A modelled minibinder on a lipocalin-like domain: substitutions at the interface

The target was a lipocalin-like domain-containing protein from a Marinimicrobia bacterium, possibly one domain of it: MRVVNGNWLMVACMLIFWNCVGPEDPIDGLLDDLPAVVNTVDAFTFNLKGNNYSFEEEYTLSMKPDSNSVLTTSLIVTNWSGNDTSRIFMMNSGDTTYSWFQITGNLTYSSIDSLTADAKYYPTKLLFEGIGFSGIMQFSLFKK
The binder was a 79-residue helical minibinder, which served as the first template: MKKEEREKIIEKIEKIKDKFYEEIYKELKDELLPKFSKSEINQLINRALFYLLSLGKEDSPAEILEKLKKIMKEKVKKR

Predicted structure:
């Protein structure tokens, strides 16, 4: 559960960050090799500016989808200069991977998926497997 | 599936995906390219192959291709 006061501070910091707070702030609002993550009941975002970034990042998603939920997924990769393949794995409550993304270059991907009663396909965890990732990655998963 | 099992599926996909990209483009490019970029199509194919191979069936490559075509046509219809 996110602290309510933290929400206002987070929003304020992001606005200041994008409006050039401090010397040499990143144009894209990201620090090298430091993922920016939002993880709420309605949204998960994972944004990374990598310079040979080789780490695994696992997140337990705060969203609680059900059979009436609609999920919107977006994955954007720009400024790709890597030589290896990085991946995102989507896992359900049984720690079973039911879907994935493969990152081998610049990419723009989106989808809208209406869930059903089959909970095998409900996202509960996300794993980013970084292998020499170089570029800017923006991943979003929204629940409606 | 556990990490070891998903890695086996990914290895199989890596061996076959270029041929499946070629076959899907050959048959469905006129339906797909107006609505999806090439990188989107490849990602849709990767995700569909993972799904199909995760079912544990002993499908032949031709059977997998036919199921893949059906999935891709549904994606075009919904877009």
């Amino acid at each position: 559960m996110r602290v309510v006061n933290g929400n206002w501070l987070m929003v304020a910091c992001m606005l200041i960050f994008w409006n050039c707070v401090g010397p040499e702030d990143p144009i894209d609002g990201l620090l090298d090799d430091l993922p920016a993550v939002v993880n709420t009941v309605d949204a998960f975002t994972f944004n990374l500016k990598g310079n040979n970034y080789s780490f695994e990042e696992e997140y337990t998603l705060s969203m609680k989808p059900d059979s009436n939920s609609v999920l919107t997924t977006s994955l954007i990769v720009t400024n790709w200069s890597g030589n290896d393949t990085s991946r995102i794995f989507m896992m359900n409550s049984g720690d079973t991977t039911y879907s994935w993304f493969q990152i081998t270059g610049n990419l723009t991907y989106s989808s809208i998926d209406s869930l059903t009663a089959d909970a095998k396909y409900y996202p509960t965890k996300l794993l980013f497997e970084g292998i020499g990732f170089s570029g800017i990655m923006q991943f979003s998963l929204f629940k409606k | 599936m556990k990490k070891e099992e998903r890695e086996k599926i990914i290895e199989k996909i890596e061996k076959i995906k270029d041929k499946f990209y070629e076959e899907i483009y050959k048959e469905l490019k006129d339906e797909l390219l107006p609505k999806f970029s090439k990188s989107e199509i490849n990602q849709l194919i990767n995700r569909a192959l993972f799904y199909l191979l995760s079912l544990g069936k002993e499908d032949s490559p031709a059977e997998i291709l036919e199921k893949l075509k059906k999935i891709m046509k549904e994606k075009v219809k919904k877009r």

The site lay mainly on the target's β-strands, with neighbouring loops at its edge. Its centre was a run from Tyr98 to Gln102, including Trp100 and Phe101, flanked by Phe89, Leu107 and Tyr109. The loop residues Asp95, Thr96, Thr97, Lys120 and Tyr121 lay to one side, and Arg87, Glu56, Asp113 and Glu129 added charge. Two binder helices covered this surface. From helix 1, Arg6, Ile10, Ile13 and Glu14 faced the target; from helix 2 came Gln43, Asn46, Arg47, Phe50 and Tyr51. Lys75 on helix 3 paired with the target's Asp113. All structures and effects described here were computed with a structure prediction model, and none has been confirmed by experiment.

The first mutant carried p.Ile13Leu + p.Gln43Ala. The pair was predicted to be severely damaging, so the template stayed unchanged. In the template, Ile13 lay against the target's Trp100, while the Gln43 side chain hydrogen-bonded to the backbone of Gln102 and rested on Phe101, Leu107 and Tyr109. The mutant gave no reliable arrangement at the interface. Alanine has no amide to replace that hydrogen bond, which probably contributed, although the two effects could not be separated.

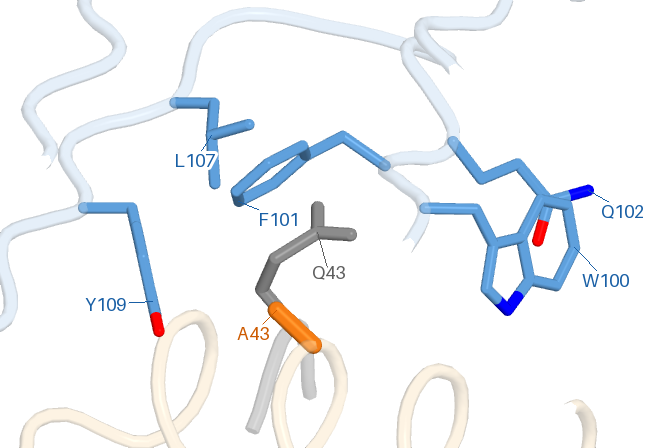
Close-up of p.Gln43Ala, with the old side chain in gray, the new one in orange and target residues Trp100, Phe101, Gln102, Leu107 and Tyr109 in blue. The close-ups each come from a single predicted structure, whose polar contacts are dashed; the text follows the consensus of the predictions, so the two can differ.

Next came p.Gln43Asn + p.Phe50Arg, in helix 2. This mutant was also predicted to be far worse than the template and was not carried forward. Asparagine keeps the amide of Gln43 on a shorter side chain. Phe50 had packed against the target's Thr97, Tyr98 and Trp100, and arginine put a positive charge there. The likeliest problem was that charge in a largely nonpolar contact, but asparagine may have contributed too, and the model settled on no dependable pose.

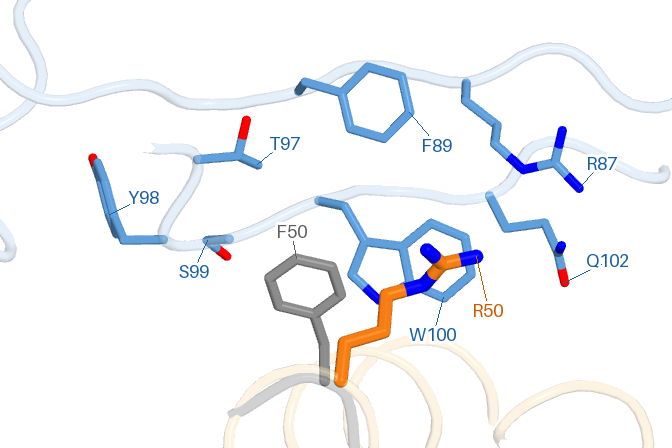
Close-up of p.Phe50Arg, laid onto the earlier design's pose, with target residues including Thr97, Tyr98 and Trp100.

The mutant p.Phe50Met + p.Leu55Phe stayed within helix 2. It was predicted to be advantageous by a clear margin and became the new template. Met50 still packed on the target's Thr97 and Trp100, and now touched Ser99 in place of Tyr98. Leu55 had made no lasting contact with the target, whereas Phe55 packed on Thr96, Tyr98, Lys120 and Tyr121. The larger aromatic side chain at 55 plausibly accounted for the new contacts, though the gain belonged to the pair. The binder's Glu14 lost its salt bridge with the target's Arg87 without cancelling the predicted benefit.

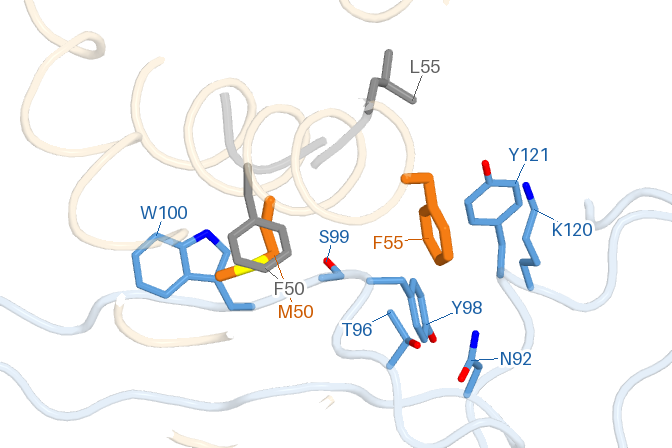
Close-up of p.Phe50Met and p.Leu55Phe, with target residues including Thr96, Tyr98, Ser99, Trp100, Lys120 and Tyr121.

On that template, p.Arg47Gln + p.Lys57Pro changed helix 2 and the loop after it. The modelled interaction got clearly stronger, and both substitutions were kept. Arg47 had hydrogen-bonded to the target's Ser99 and Tyr109 and packed on Phe101 and Tyr109. Gln47 retained the Tyr109 hydrogen bond and packing, and its side chain gained a hydrogen bond to the backbone of Trp100. Residue 57 touched nothing on the target before or after. Proline may have helped by stiffening the loop, but the contacts could not show how the gain was shared.

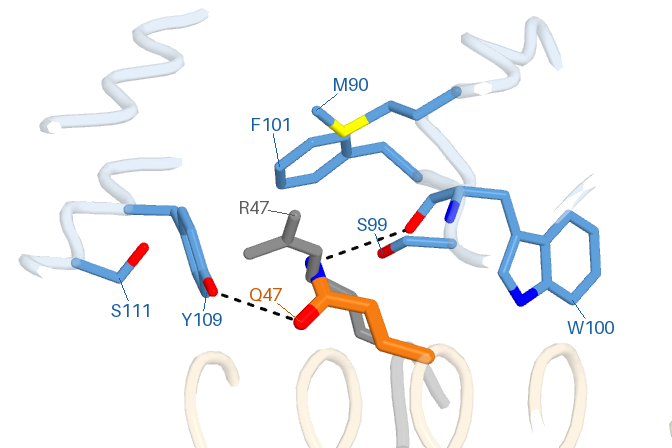
Close-up of p.Arg47Gln, with target residues including Ser99, Trp100, Phe101 and Tyr109.

The mutant p.Lys38Glu + p.Tyr51Ser was predicted to be strongly damaging, and the template was retained. Lys38 had no steady contact with the target. Tyr51, further along helix 2, packed on the target's Tyr98, Lys120 and Tyr121. Serine lacks the aromatic ring that filled this space, a reasonable explanation for the loss of a trustworthy pose, though the charge reversal at 38 was not tested alone.

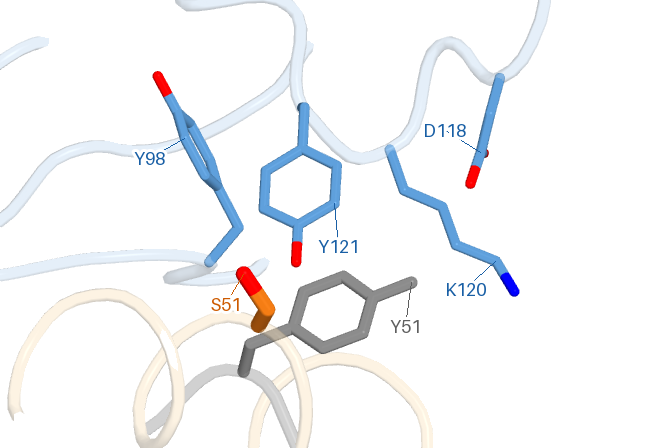
Close-up of p.Tyr51Ser, laid onto the earlier design's pose, with target residues Tyr98, Asp118, Lys120 and Tyr121.

With p.Ser39Glu + p.Tyr51Ser, the modelled interaction again became much weaker, and nothing was carried forward. Ser39, near the start of helix 2, only grazed the target's Leu107. The same tyrosine was lost as in the preceding mutant, now with a different partner. That recurrence made loss of the aromatic ring a stronger suspect, without clearing glutamate at 39.

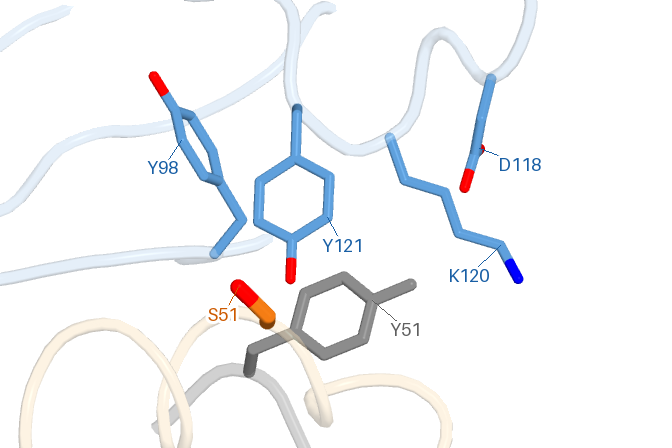
Close-up of p.Tyr51Ser from the mutant that also carried p.Ser39Glu, laid onto the earlier design's pose, with target residues Tyr98, Asp118, Lys120 and Tyr121.

The pair p.Met1Gln + p.Met50Leu was predicted to be tolerated, with essentially no change, and the template stayed in place. Met1, in the N-terminal loop, had made backbone hydrogen bonds with the target's Asp95 and packed on Thr96 and Thr97; Gln1 made no steady contact. The neighbouring Lys2 compensated in part, packing on Asp95 and hydrogen-bonding to Thr96. Leu50 kept the contacts of Met50 with Thr97, Ser99 and Trp100 and added Tyr98, as might be expected when one nonpolar side chain replaces another.

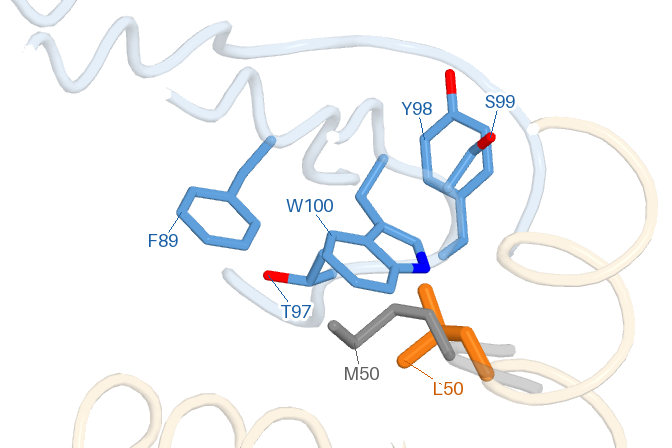
Close-up of p.Met50Leu, with target residues Phe89, Thr97, Tyr98, Ser99 and Trp100.

The mutant p.Gln47Arg + p.Tyr51Asp was predicted to be severely damaging, leaving the template as it was. The first substitution restored the arginine of the starting design, in place of a glutamine bonded to the target's Trp100 backbone and Tyr109. The second replaced the ring packed on Tyr98, Lys120 and Tyr121 with a small, charged side chain. Losing that nonpolar surface probably mattered, but no firm pose was available to show how.

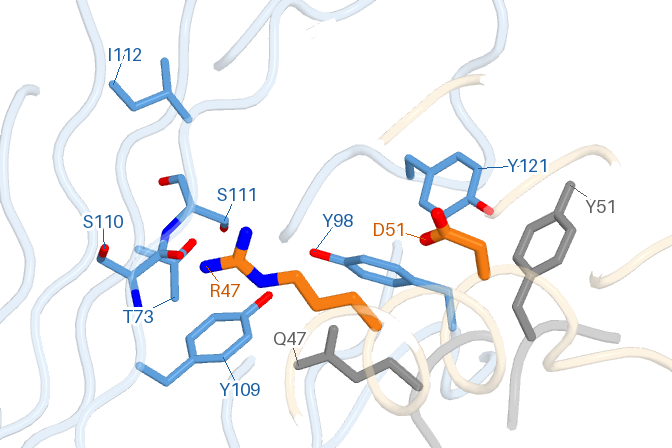
Close-up of p.Gln47Arg and p.Tyr51Asp, laid onto the earlier design's pose, with target residues including Tyr98, Tyr109 and Tyr121.

In helix 1, p.Lys3Asn + p.Arg6Ile was predicted to be far worse than the template, which remained in use. Lys3 had formed a salt bridge with the target's Glu56, and Arg6 had packed on Phe89 and Thr97. Asparagine is uncharged and cannot maintain the salt bridge, a likely part of the cost. The effect of isoleucine at 6 could not be judged separately, since the modelled interface was not well defined.

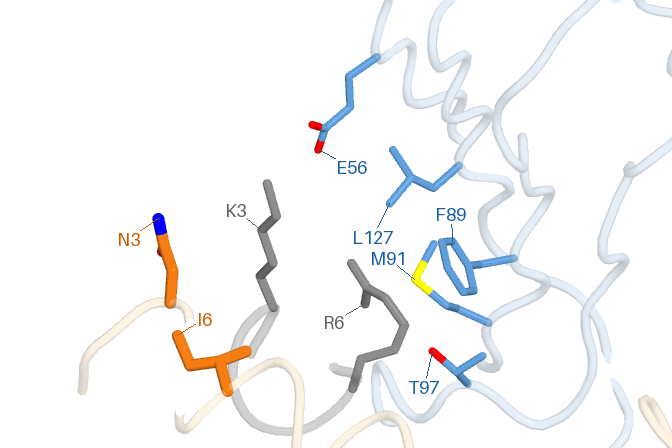
Close-up of p.Lys3Asn and p.Arg6Ile, laid onto the earlier design's pose, with target residues Glu56, Phe89, Met91, Thr97 and Leu127.

Back in helix 2, p.Gln43Ser + p.Gln47Trp was predicted to be highly damaging and was not adopted. Both glutamines had bonded through their side chains to the target's backbone, Gln43 at Gln102 and Gln47 at Trp100. Gln47 also hydrogen-bonded to Tyr109. Serine is much shorter than glutamine and probably could not span the same distance; tryptophan's bulk may have added to the trouble. The model offered no convincing placement for either.

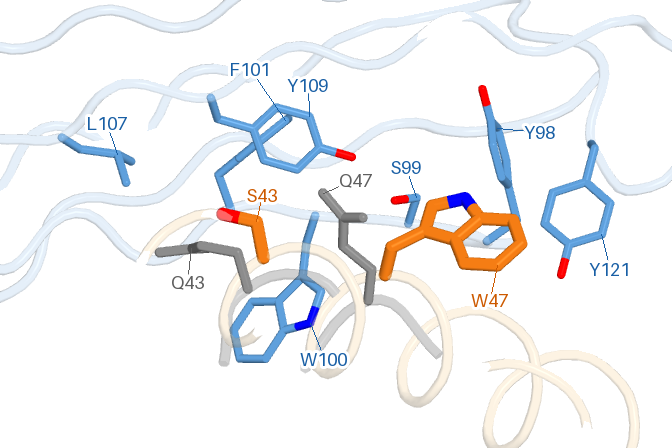
Close-up of p.Gln43Ser and p.Gln47Trp, laid onto the earlier design's pose, with target residues including Trp100, Phe101, Leu107 and Tyr109.

For p.Ile10Leu + p.Gln43Arg, the modelled interaction was much weaker, and the template stood. Ile10, in the middle of helix 1, packed on the target's Arg87, Phe89 and Trp100. Leucine is similarly nonpolar, so its chemistry gave no obvious reason for so large a loss. Arginine at 43 introduced a charge and lacked the amide of glutamine, which made it the likelier cause, though not a proven one.

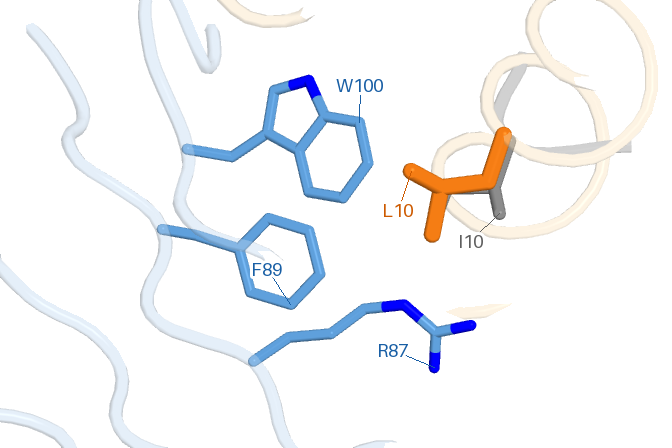
Close-up of p.Ile10Leu, with target residues Arg87, Phe89 and Trp100.

The mutant p.Gln43Arg + p.Phe55Gly was likewise predicted to be severely damaging, and the template was kept. It repeated arginine at 43 and removed the Phe55 side chain, which had packed on the target's Thr96, Tyr98 and Lys120. Glycine has no side chain to fill that space, so a cost there was expected as well. With both positions altered and the pose uncertain, the damage could not be divided between them.

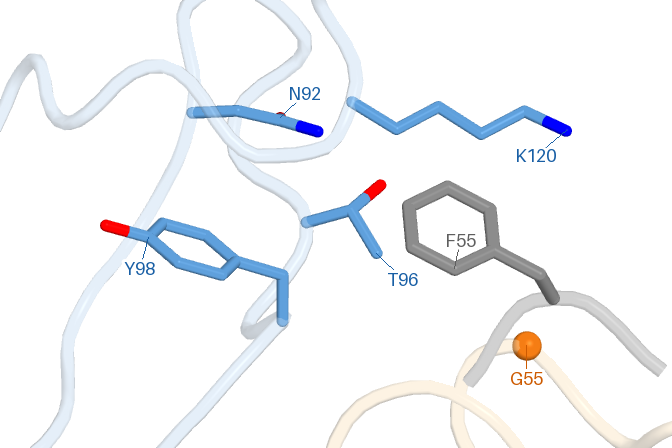
Close-up of p.Phe55Gly, laid onto the earlier design's pose, with target residues Asn92, Thr96, Tyr98 and Lys120.

With p.Ser39Glu + p.Met50Phe, the prediction was again strongly damaging, and neither substitution was retained. Here the interface was modelled clearly, but the binder had shifted. Glu39 packed on the target's Leu107, and Phe50 touched Thr97 and Trp100 but not Ser99. Tyr51 lost its contacts with Tyr98 and Lys120. Similar losses had accompanied the tolerated p.Met1Gln + p.Met50Leu, so the contacts alone did not explain the size of this effect.

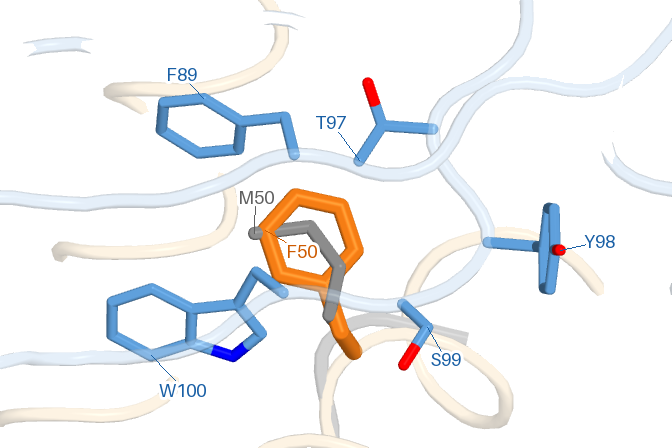
Close-up of p.Met50Phe, with target residues Phe89, Thr97, Tyr98, Ser99 and Trp100.

The mutant p.Glu14Asn + p.Met50Leu was predicted to be far worse than the template and was set aside. Asn14, in helix 1, preserved the hydrogen bond that Glu14 had made to the target's Gln102. Leu50 packed just as it had beside p.Met1Gln, where it was tolerated. Suspicion therefore fell on position 14, where asparagine removed a negative charge near the target's Arg87, but the listed contacts did not settle the matter.

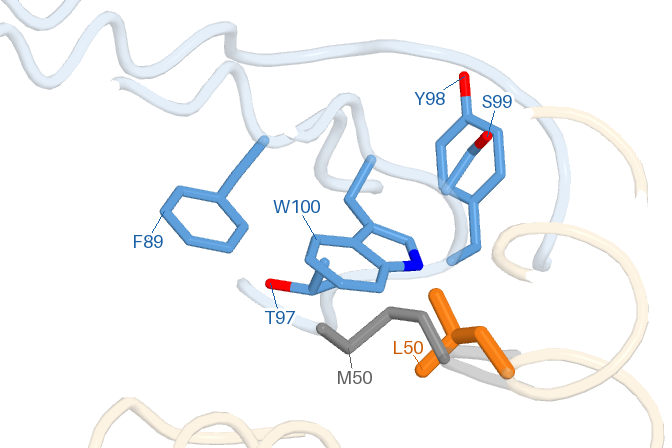
Close-up of p.Met50Leu from the mutant that also carried p.Glu14Asn, with target residues Phe89, Thr97, Tyr98, Ser99 and Trp100.

The next pair, p.Ile13Thr + p.Glu40Ser, was predicted to be severely damaging, and the template was unchanged. Ile13 packed on the target's Trp100, whereas Glu40 in helix 2 made only light contact with Thr108, Tyr109 and Ser110. Threonine is smaller and more polar than isoleucine, a plausible handicap beside the tryptophan. The contribution of serine at 40 remained unknown.

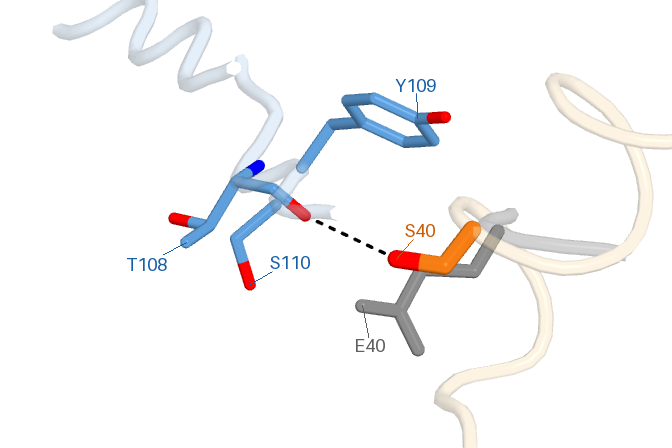
Close-up of p.Glu40Ser, with target residues Thr108, Tyr109 and Ser110.

For p.Met1Tyr + p.Glu7Arg, the modelled interaction became far weaker, so the template was retained. Tyr1 lost the contacts of Met1 with the target's Asp95, Thr96 and Thr97. Glu7, in helix 1, had sat near the target's Glu129, a pairing of like charges, yet Arg7 formed no steady contact with it. Elsewhere, Glu14 regained its salt bridge with Arg87 and Lys17 bonded to Gln102. These gains did not rescue the prediction, and the contacts left its severity unexplained.

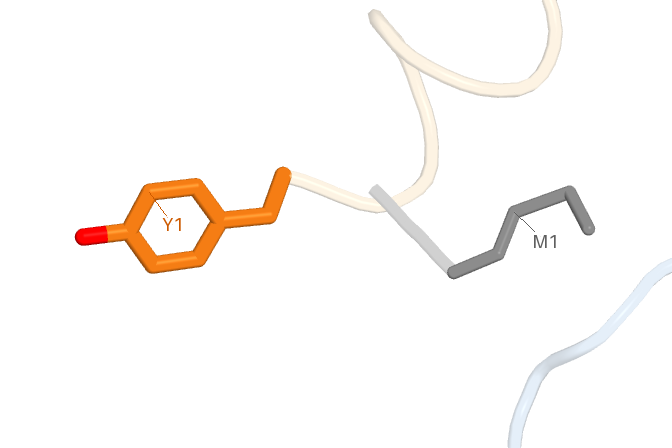
Close-up of p.Met1Tyr, with the old binder laid onto the new pose and no target residue close enough to be drawn.

The mutant p.Arg6Met + p.Glu40Asp was predicted to be strongly damaging and was not carried forward. Arg6 packed on the target's Phe89 and Thr97; Glu40 remained at the edge, near Thr108 to Ser110. Methionine, like the isoleucine tried earlier at position 6, removed the positive charge, which may have contributed. Aspartate kept the charge at 40 on a shorter side chain, but its separate effect was not revealed.

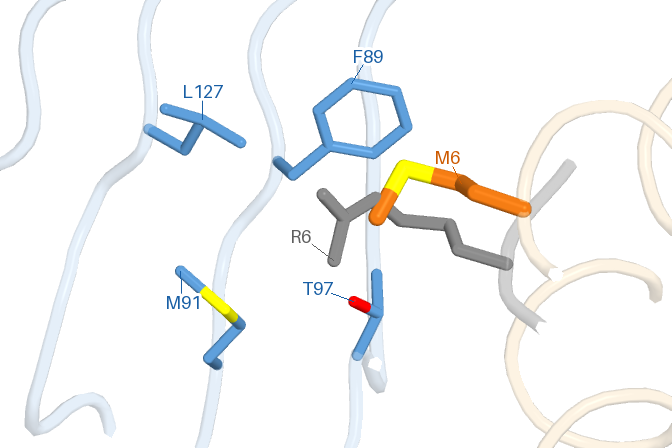
Close-up of p.Arg6Met, with target residues Phe89, Met91, Thr97 and Leu127.

With p.Met1Ile + p.Ser54Asp, the prediction was once more severely damaging, and the template did not change. Met1 occupied the loop contact at the target's Asp95 to Thr97. Ser54, near the end of helix 2, used its side chain to hydrogen-bond to the backbone of Thr97. Aspartate brought a larger, negatively charged group to that small polar contact, a likely source of strain, but isoleucine at 1 could not be excluded.

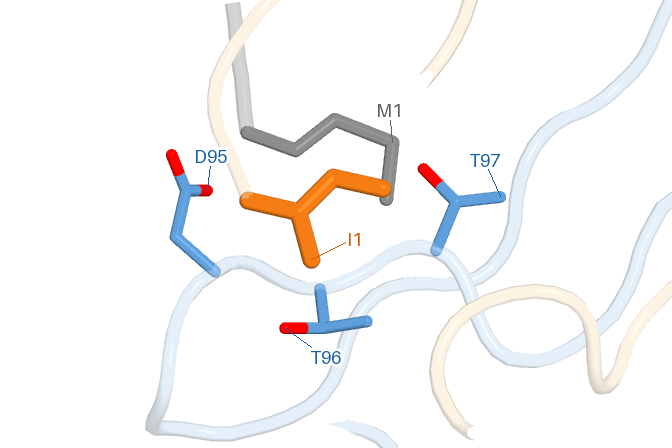
Close-up of p.Met1Ile, laid onto the earlier design's pose, with target residues Asp95, Thr96 and Thr97.

The mutant p.Leu44Glu + p.Gln47Arg was predicted to be neutral overall, so the template was kept. Leu44 had packed on the target's Tyr109; Glu44 still packed there and added a hydrogen bond. Arg47 gave up the bond to the Trp100 backbone but hydrogen-bonded to Ser99 and Tyr109 and packed on Phe101 and Tyr109. The polar part of Tyr109 probably helped accommodate the more polar side chain at 44.

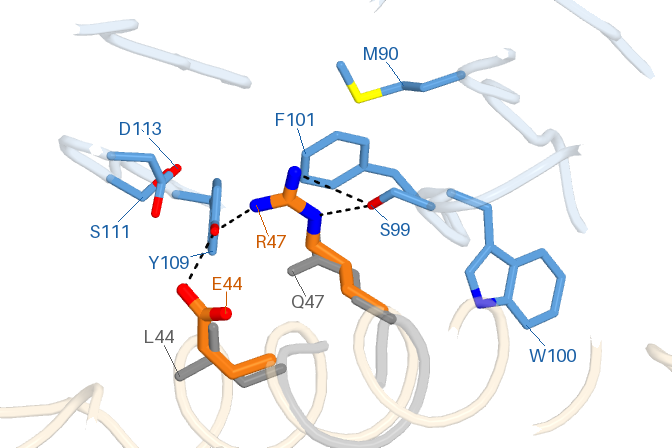
Close-up of p.Leu44Glu and p.Gln47Arg, with target residues including Ser99, Trp100, Phe101 and Tyr109.

The best design overall was therefore the template carrying p.Phe50Met, p.Leu55Phe, p.Arg47Gln and p.Lys57Pro, predicted to be far better than the starting design: MKKEEREKIIEKIEKIKDKFYEEIYKELKDELLPKFSKSEINQLINQALMYLLSFGPEDSPAEILEKLKKIMKEKVKKR

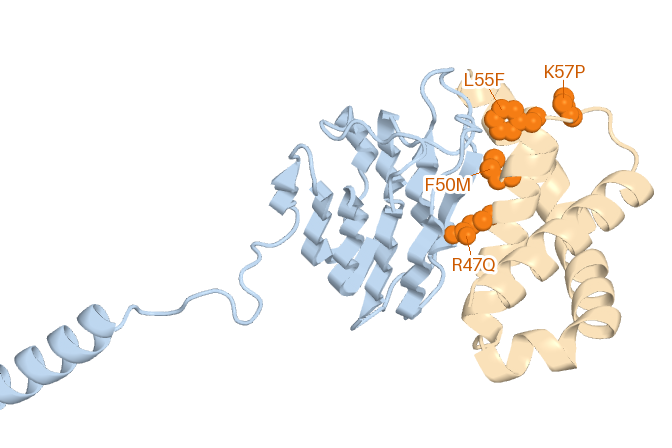
The whole final complex, with the target in pale blue, the binder in pale orange and the side chains that differ from the start shown as orange spheres.

Taken together, the predictions favored a binder that covers the target's Trp100 with nonpolar side chains and reaches neighbouring polar and backbone groups with well-sized polar ones. Ile10 and Ile13 supplied nonpolar packing from helix 1. At 50, methionine was part of a favorable pair and leucine was tolerated in one pair but not another; arginine and a return to phenylalanine appeared only in damaging mutants. An uncharged, flexible side chain is the safer choice there.

Position 43 gave the most consistent signal. Alanine, asparagine, serine and arginine all appeared in strongly damaging pairs, which favors keeping glutamine, with both its length and its amide, opposite the Gln102 backbone. Around the target's Tyr98, Lys120 and Tyr121, the predictions favor aromatic side chains at 51 and 55. Serine or aspartate at 51 and glycine at 55 are best avoided, although each was tested only with a partner.

Position 47 was more permissive: glutamine and arginine both found partners near Tyr109, while tryptophan occurred only in a damaging pair. Position 44 accepted leucine or glutamate in the contexts modelled. At the edges, the predictions favor keeping Lys3 opposite Glu56, Arg6 beside Phe89, Glu14 near Arg87 and Gln102, and Ser54 at the Thr97 backbone, all with the doubt that comes from paired substitutions. Reversing the charge at Glu7 was not supported as a simple remedy for its closeness to Glu129. Gaining a contact was no guarantee of a stronger predicted interaction; preserving the fit across the whole surface mattered too.